# An antibody against a DksA/TraR zinc finger protein

A glutamate near the end of a helix is the landmark of this site, offering both a charged side chain and backbone atoms for hydrogen bonding. It belongs to the target, a bacterial DksA/TraR C4-type zinc finger domain-containing protein, and the binder is an antibody Fv. All structures and binding effects here are predicted by computation, not measured at the bench.

Target: MSSSPSPSSDVPAVGQRLRAELAAATEHYNQLKQDHEELLVDPAVIQEDRDASAQVLAAARIAMETAAAAVARWEDGTYGRCEVCGSEIPAERLEAFPEASRCMACST

Starting antibody: VH: EVKLQQSGAELVKPGASVKLSCTASGFTFDDYLLHWVKQRPGQGLEWIGRIFPVPGLTKYDPKFQGKATITVDMYSNIAYLRLTSLTSEDTAVYYCGRQANGLAIDLWGAGTTVTVSS VL: DIELTQSPSSVPVTLGESVSISCRSSTSATVIEGFSFLYWFLQRPGQSPQLLIYYASNRFSGVSDRFSGSGSGTDFTLRISRVEAGDFGVYYCLQKLGALQTFGSGTKLEIK

Here is the predicted structure of the unmutated complex.
Amino acid sequence: MSSSPSPSSDVPAVGQRLRAELAAATEHYNQLKQDHEELLVDPAVIQEDRDASAQVLAAARIAMETAAAAVARWEDGTYGRCEVCGSEIPAERLEAFPEASRCMACST
Amino acid sequence: EVKLQQSGAELVKPGASVKLSCTASGFTFDDYLLHWVKQRPGQGLEWIGRIFPVPGLTKYDPKFQGKATITVDMYSNIAYLRLTSLTSEDTAVYYCGRQANGLAIDLWGAGTTVTVSS
Amino acid sequence: DIELTQSPSSVPVTLGESVSISCRSSTSATVIEGFSFLYWFLQRPGQSPQLLIYYASNRFSGVSDRFSGSGSGTDFTLRISRVEAGDFGVYYCLQKLGALQTFGSGTKLEIK
């Protein structure tokens, strides 16, 4: 199996950024999942600590899923188009919010 | 070795359903889109659809809406294609494929032949 | 409906010759940062397809520099220099548009 293309000249820069953000969010989620599983089996840990850990894990899952959706839009060739109206999302908005899926008009 | 292993040939009757499998070896589906592609005898390639396994985002060509369902079991590292209400037009080789990094499919399974016959 | 028409549908070629294969779309290929979402595959007889070219002109890892892709908008070309025995098979272009992927009609390269 061939490795991924070289990052510097062979792919859109935004795609590399989105993939890196997904990788980081996935690693963070996996670390928190492991931490949570360790809390579940520790008899010294109280229910409040398990509940707090579950909330943090849920937030990390949402972050990972949001990053994955942005990668999917890029992989599908739909990145940069508003999912509601189909208009181009302004480059300035995508620079600030690479995971944006809606133009300014459709975001409110 | 990185590969996609597809299930064996299927001989099925019209009106039945079939579920094809595609097992990843040497990698996991976490970071990849998984595609299914149909090729009828002597014909070209037809894209069926794809899934992004986390969180399970699917897209299908409209011609396969209601015909095909793509799923993944992340525990077993197996992707599936379910085909329903089979007719002779469903007789084909079905390929699974992996896509990463803004490319198209860069790793293909060997294909599964489905034959729909009375 | 997106149509991706390849021409010629079949071309007999002598080893060592060069050949060009055309891919024409009813709809312009998606472009992000100057990269067209247009791809080329080769399916050798009895084999699965394999990726040759991504983003219209970039060779996939391990693909010979005898293969080159060009074009933009609705018209794309794959050129194969100094055709070798391993180059025979069916060539497909693929376009991504609106979350859908469409394969071209195919061009069969066969020995003369």

Numbering is sequential along each chain, with no antibody numbering scheme. Each design is compared with its parent, the best design so far.

## Heavy-chain Phe52Arg/Asn101Lys/Leu107Phe

Phe52 rests on target Ala68, Val71 and Ala72, Asn101's backbone hydrogen-bonds to target Glu75, and Leu107 has no stable contact. The design scores below the parent. The antibody docks differently, with Lys101 forming a salt bridge to target Glu83. Arginine probably suits the hydrophobic helix face poorly.

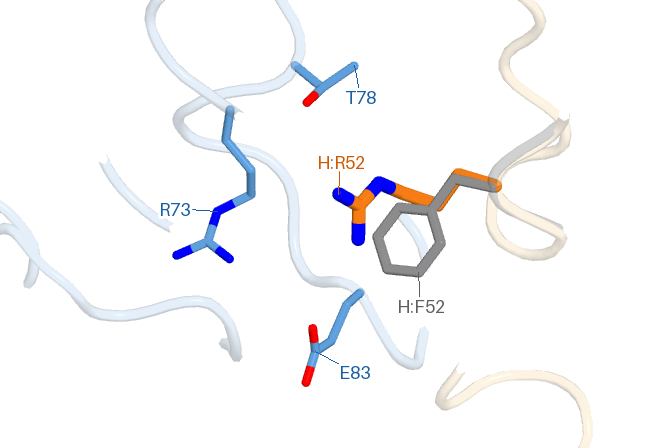
Heavy-chain Phe52Arg near target Arg73, Thr78 and Glu83, with the old binder laid onto the new pose (old side chain gray, new orange, target blue). In every panel, a dashed line is a polar contact in that particular model; the text follows the consensus of the predictions, so the two can differ.

## Light-chain Phe35Ser/Tyr55Arg/Asn58Asp

Phe35 and Tyr55 cover target Val11 and Pro12, while Asn58 hydrogen-bonds to target Asp10's backbone. Computed binding goes down sharply. No reliable pose emerges, perhaps because two rings are lost and a negative charge arrives near Asp10.

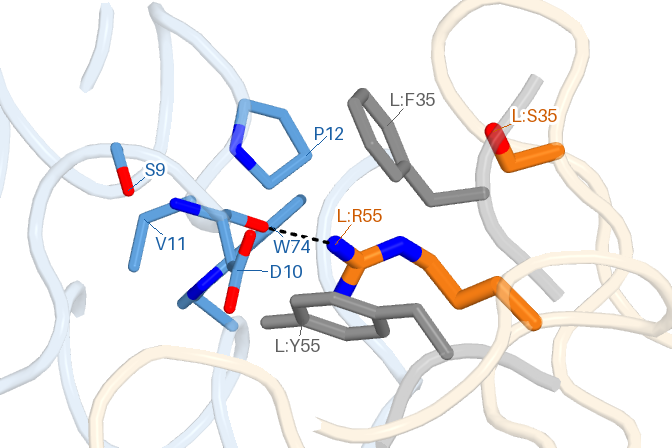
Light-chain Tyr55Arg/Phe35Ser with target Asp10, Val11 and Pro12.

## Light-chain Tyr54Asp/Tyr55Val

Tyr54 hydrogen-bonds to target Asp10, and Tyr55 lies against target Val11 and Pro12. This pair scores far below the parent, and its placement is uncertain. Aspartate may repel Asp10, while valine offers less packing surface.

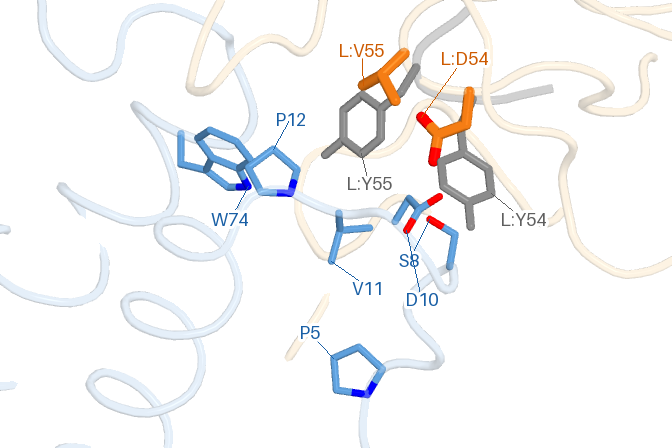
Light-chain Tyr54Asp/Tyr55Val with target Asp10, Val11 and Pro12.

## Heavy-chain Leu33Gln/Phe52Tyr and light-chain Phe37Arg

Leu33 touches target Glu75, Phe52 the helix around target Val71, and Phe37 target Gly77. Computed binding goes down steeply, leaving no dependable pose. All three replacements add polarity, which may weaken the packing.

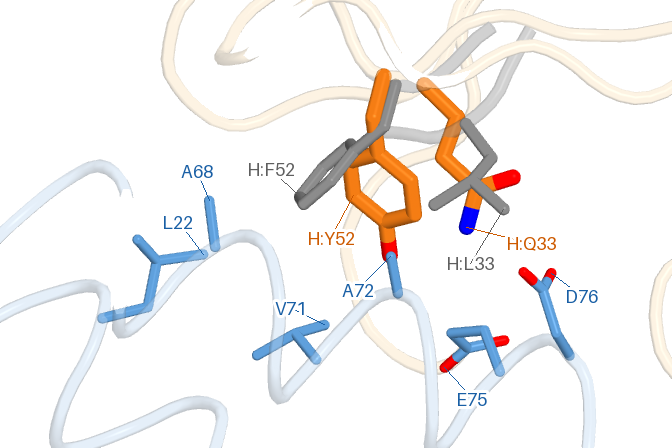
Heavy-chain Leu33Gln/Phe52Tyr with target Ala68, Val71 and Glu75.

## Light-chain Ile32Leu/Glu33Thr

Ile32 grazes target Pro12 and Trp74, among others, and Glu33 hydrogen-bonds to the backbone of target Ala13 and Val14. The result scores far below the parent. The docking is unresolved, but threonine is probably too short to reach those backbone NH groups.

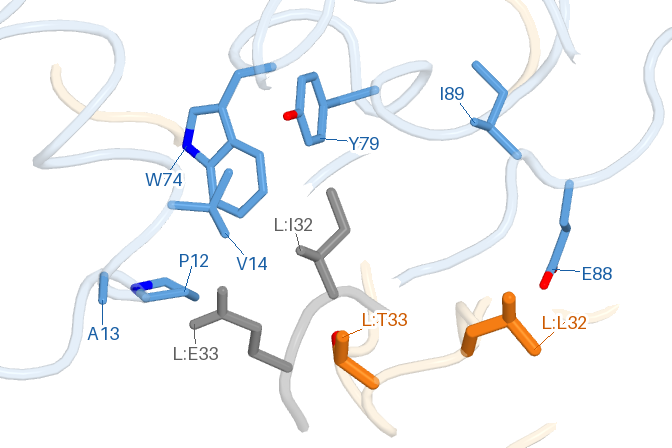
Light-chain Ile32Leu/Glu33Thr with target Pro12, Ala13 and Val14.

## Heavy-chain Val54Lys and light-chain Phe35Glu

Val54 brushes target Met64 and Ala68, while Phe35 lies along target Asp10 to Pro12. Computed binding goes down, and the pose becomes unreliable. Repulsion between Glu35 and target Asp10 is a plausible cause.

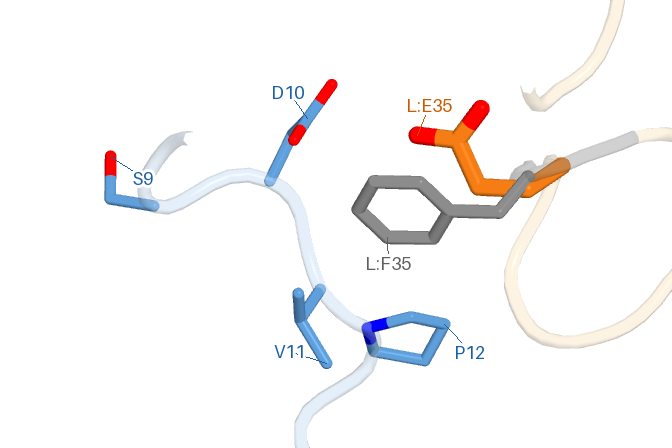
Light-chain Phe35Glu with target Asp10, Val11 and Pro12.

## Heavy-chain Leu57Arg/Ala100Asp and light-chain Ile32Tyr

Leu57 sits on target Ala69, Ala100 skims target Arg19 and Glu75, and Ile32 lightly meets target Trp74. Together the replacements score far below the parent. With no trustworthy pose, the two new charges and the added bulk all remain suspects.

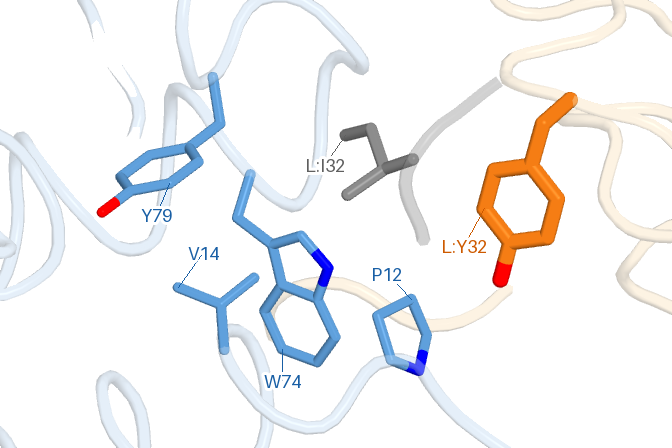
Light-chain Ile32Tyr laid onto the earlier pose, with target Pro12, Val14, Trp74 and Tyr79.

## Heavy-chain Leu103Asp and light-chain Phe60Trp/Ala99Pro

Leu103 grazes target Glu75, Phe60 has no lasting contact, and Ala99 leans on target Asp76. Computed binding goes down, with no clear docking. Asp103 may be unwelcome beside these two acidic residues.

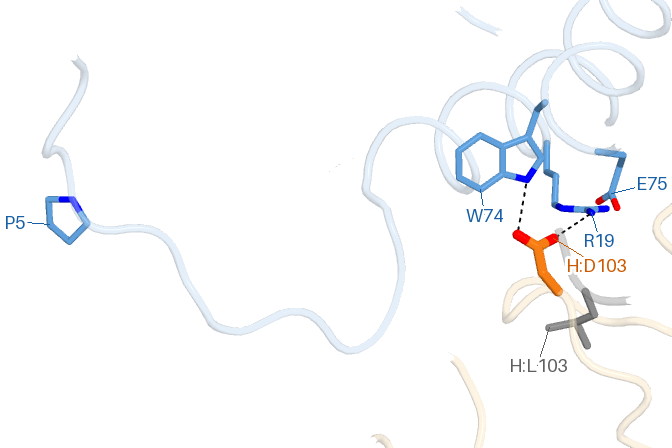
Heavy-chain Leu103Asp with target Arg19, Trp74 and Glu75.

## Heavy-chain Asn101Asp/Gly102Gln

Both original residues hydrogen-bond through their backbones to target Glu75. The design scores below the parent and lacks a convincing pose. Aspartate may repel the glutamate, and losing glycine may distort the loop.

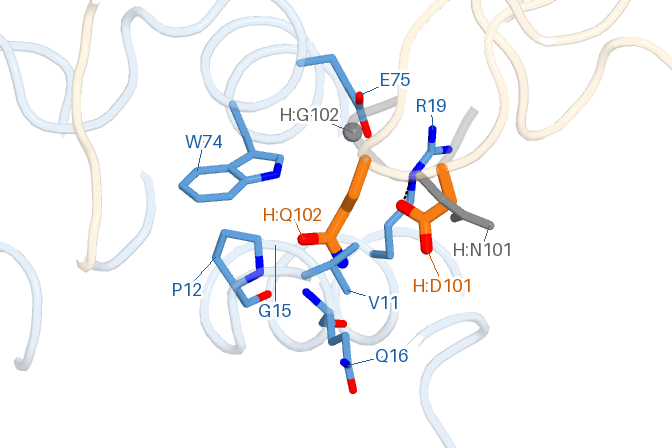
Heavy-chain Asn101Asp/Gly102Gln with target Arg19, Trp74 and Glu75.

## Heavy-chain Leu57Ile/Arg98Trp/Gly102Asn

Leu57 contacts target Ala69, Arg98 has no regular target partner, and Gly102 bonds to target Glu75. Computed binding goes down markedly, again without a settled pose. Position 102 may lack room for a side chain, though Trp98 could also disturb the loop's base.

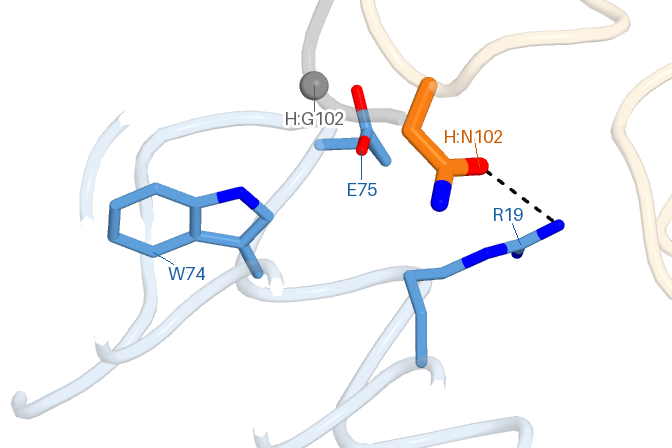
Heavy-chain Gly102Asn with target Arg19, Trp74 and Glu75.

## Heavy-chain Asp31Glu/Pro55Val

Asp31's backbone hydrogen-bonds to target Arg19, and Pro55 rests against target Glu65. This design scores above the parent, and both replacements carry forward. Glu31 keeps the bond and Val55 meets target Ala68, although light-chain Asn58 loses its bond to target Asp10. Valine may fit the alanine-rich helix better, but its effect is not isolated.

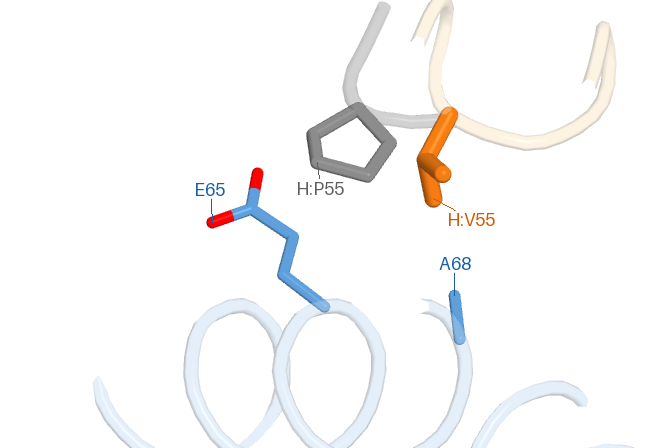
Heavy-chain Pro55Val with target Glu65 and Ala68.

## Heavy-chain Gly26Ala and light-chain Tyr54Ile

Gly26 has no stable contact, whereas Tyr54 both touches and hydrogen-bonds to target Asp10. Computed binding goes down. Ile54 hardly reaches Asp10, and backbone bonds to target Glu75 and Gly77 disappear too. Losing tyrosine's hydroxyl and reach is the likeliest explanation.

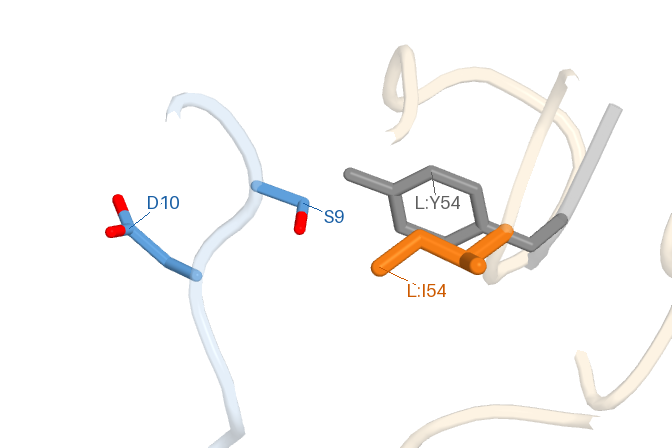
Light-chain Tyr54Ile with target Ser9 and Asp10.

## Heavy-chain Val54Lys and light-chain Phe35Gln/Leu97Glu

In this parent, Val54 and Leu97 have no consistent contact, and Phe35 covers target Val11 and Pro12. Computed binding goes up, making this the new parent. Lys54 reaches target Leu22, Gln35 touches Pro12 and bonds to target Asp10's backbone, and light-chain Asn58 bonds to Asp10 again. Val54Lys also accompanied Phe35Glu, so neutral glutamine may be the difference, although Glu97, still without a partner, could contribute.

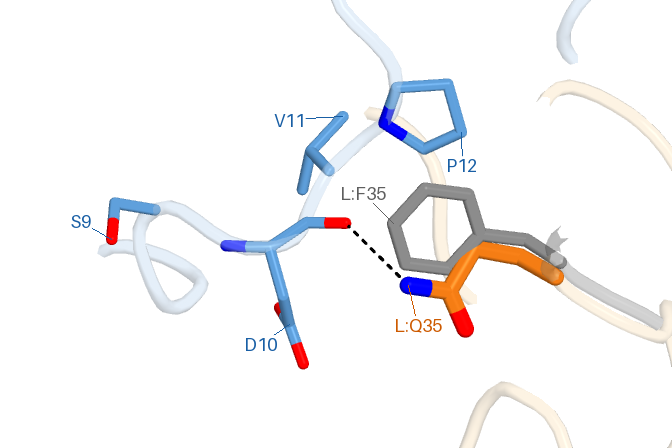
Light-chain Phe35Gln with target Asp10, Val11 and Pro12.

## Heavy-chain Ala100Ser and light-chain Ile32Thr

Ala100 skims target Glu75, and Ile32 now nestles against target Trp74. The pair scores below the parent. Ser100 stays marginal, Thr32 loses contact, and light-chain Asn58 releases target Asp10. The smaller, more polar threonine probably covers the tryptophan poorly.

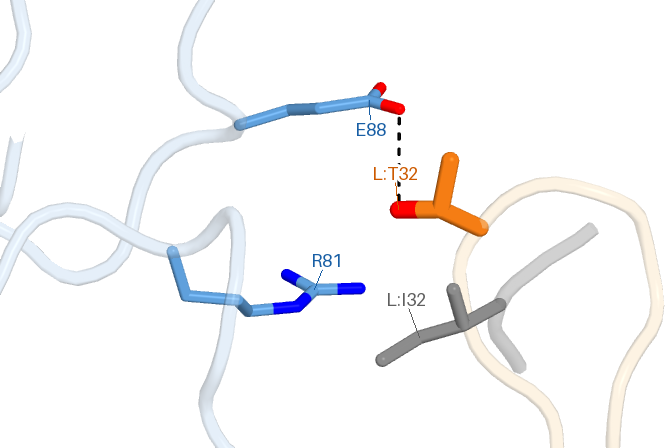
Light-chain Ile32Thr with target Arg81 and Glu88, the old binder laid onto the new pose.

## Light-chain Ser61His/Gly98Ser

Ser61 makes no lasting contact, and Gly98 only brushes target Thr78. Computed binding is essentially unchanged, so the parent stays. Neither replacement gains a contact.

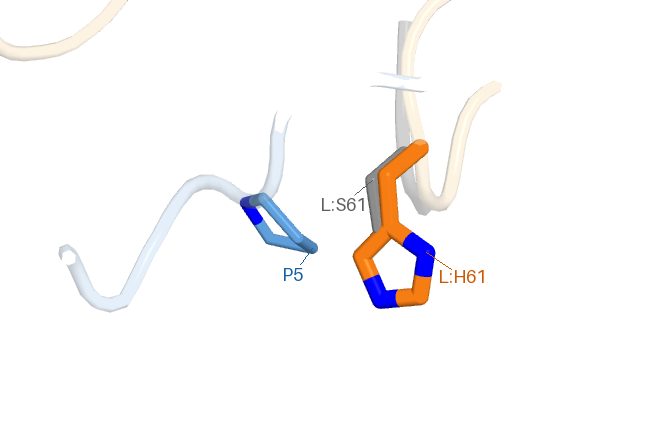
Light-chain Ser61His with target Pro5.

## Heavy-chain Gly102His/Asp106Val

Gly102 supplies a backbone bond to target Glu75, while Asp106 has no regular target partner. The design scores far below the parent. The pose shifts, His102 lands on target Asp10, and light-chain Glu33 loses its bond to target Ala13. Every design replacing Gly102 has lost ground, suggesting a need for glycine, though none changes it alone.

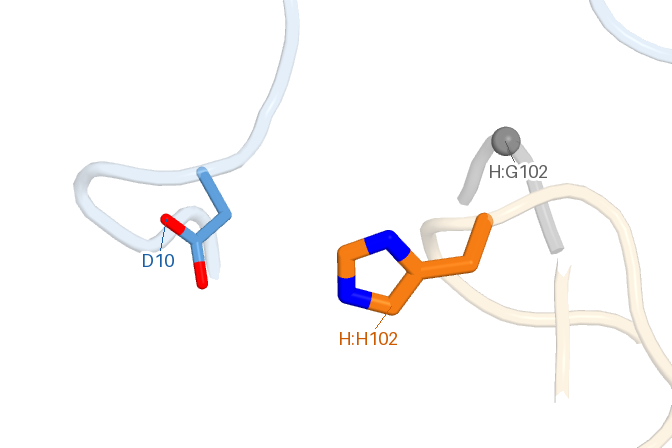
Heavy-chain Gly102His with target Asp10, the old binder laid onto the new pose.

## Heavy-chain Leu33Ile/Ala100Ile

Leu33 presses against target Glu75, which Ala100 only grazes. The design scores level with the parent and is not kept. Ile33 preserves the contact and Ile100 reaches target Arg19, so both positions appear to tolerate isoleucine.

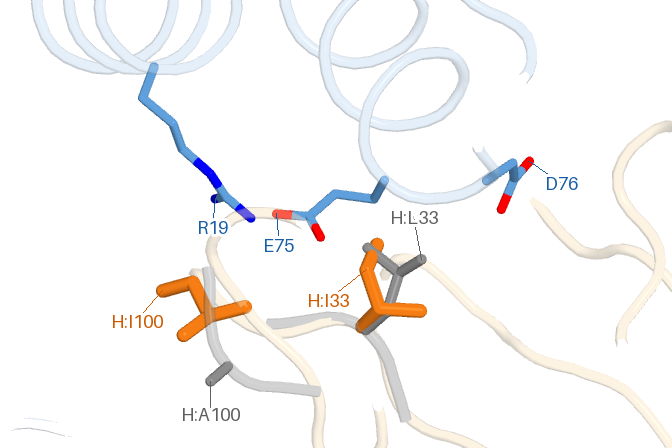
Heavy-chain Leu33Ile/Ala100Ile with target Arg19, Glu75 and Asp76.

## Heavy-chain Gln99Pro and light-chain Leu100Pro

Gln99 hydrogen-bonds to both the side chain and backbone of target Glu75, and Leu100 has no stable contact. Computed binding goes up, and both replacements are kept. Neither proline holds the target, but light-chain Glu97 gains a salt bridge with target Arg81. The prolines may stiffen their loops favorably, though contacts alone cannot show why this outweighs the lost bonds.

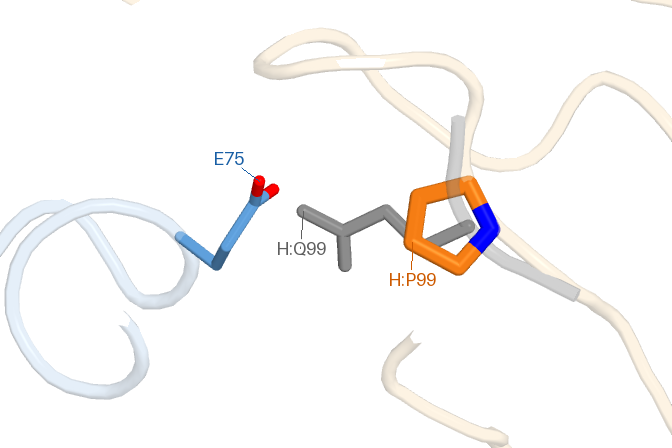
Heavy-chain Gln99Pro with target Glu75.

## What the target wants

The best design carries heavy-chain Asp31Glu/Val54Lys/Pro55Val/Gln99Pro and light-chain Phe35Gln/Leu97Glu/Leu100Pro. It scores far above the start, with a confidently predicted interface.

Final antibody: VH: EVKLQQSGAELVKPGASVKLSCTASGFTFDEYLLHWVKQRPGQGLEWIGRIFPKVGLTKYDPKFQGKATITVDMYSNIAYLRLTSLTSEDTAVYYCGRPANGLAIDLWGAGTTVTVSS VL: DIELTQSPSSVPVTLGESVSISCRSSTSATVIEGQSFLYWFLQRPGQSPQLLIYYASNRFSGVSDRFSGSGSGTDFTLRISRVEAGDFGVYYCLQKEGAPQTFGSGTKLEIK

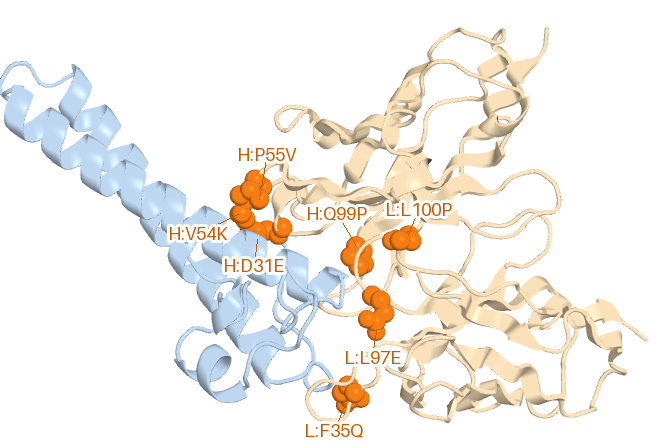
The final complex, with the target pale blue, the binder pale orange and changed side chains as orange spheres.

Around target Glu75 and Asp76, the predictions favor heavy-chain Gly102 for backbone hydrogen bonding, leucine or isoleucine at heavy-chain 33, and positive partners in heavy-chain Arg50 and light-chain Lys96. Nearby, light-chain Glu97 complements target Arg81. The helix face around target Ala68 suits hydrophobic heavy-chain Phe52, Val55 and Leu57.

Along target Asp10 to Val14, they favor neutral hydrogen bonders at light-chain Tyr54 and Asn58, glutamine or phenylalanine at light-chain 35, packing from light-chain Ile32 and Tyr55, and the reach of light-chain Glu33.

Since replacements always came in groups, the cautions are inferences. The predictions weigh against new acidic groups beside target Asp10 or Glu75, charged replacements for the hydrophobic residues on that helix face, shortening light-chain Glu33 or Tyr54, and any side chain at heavy-chain 102.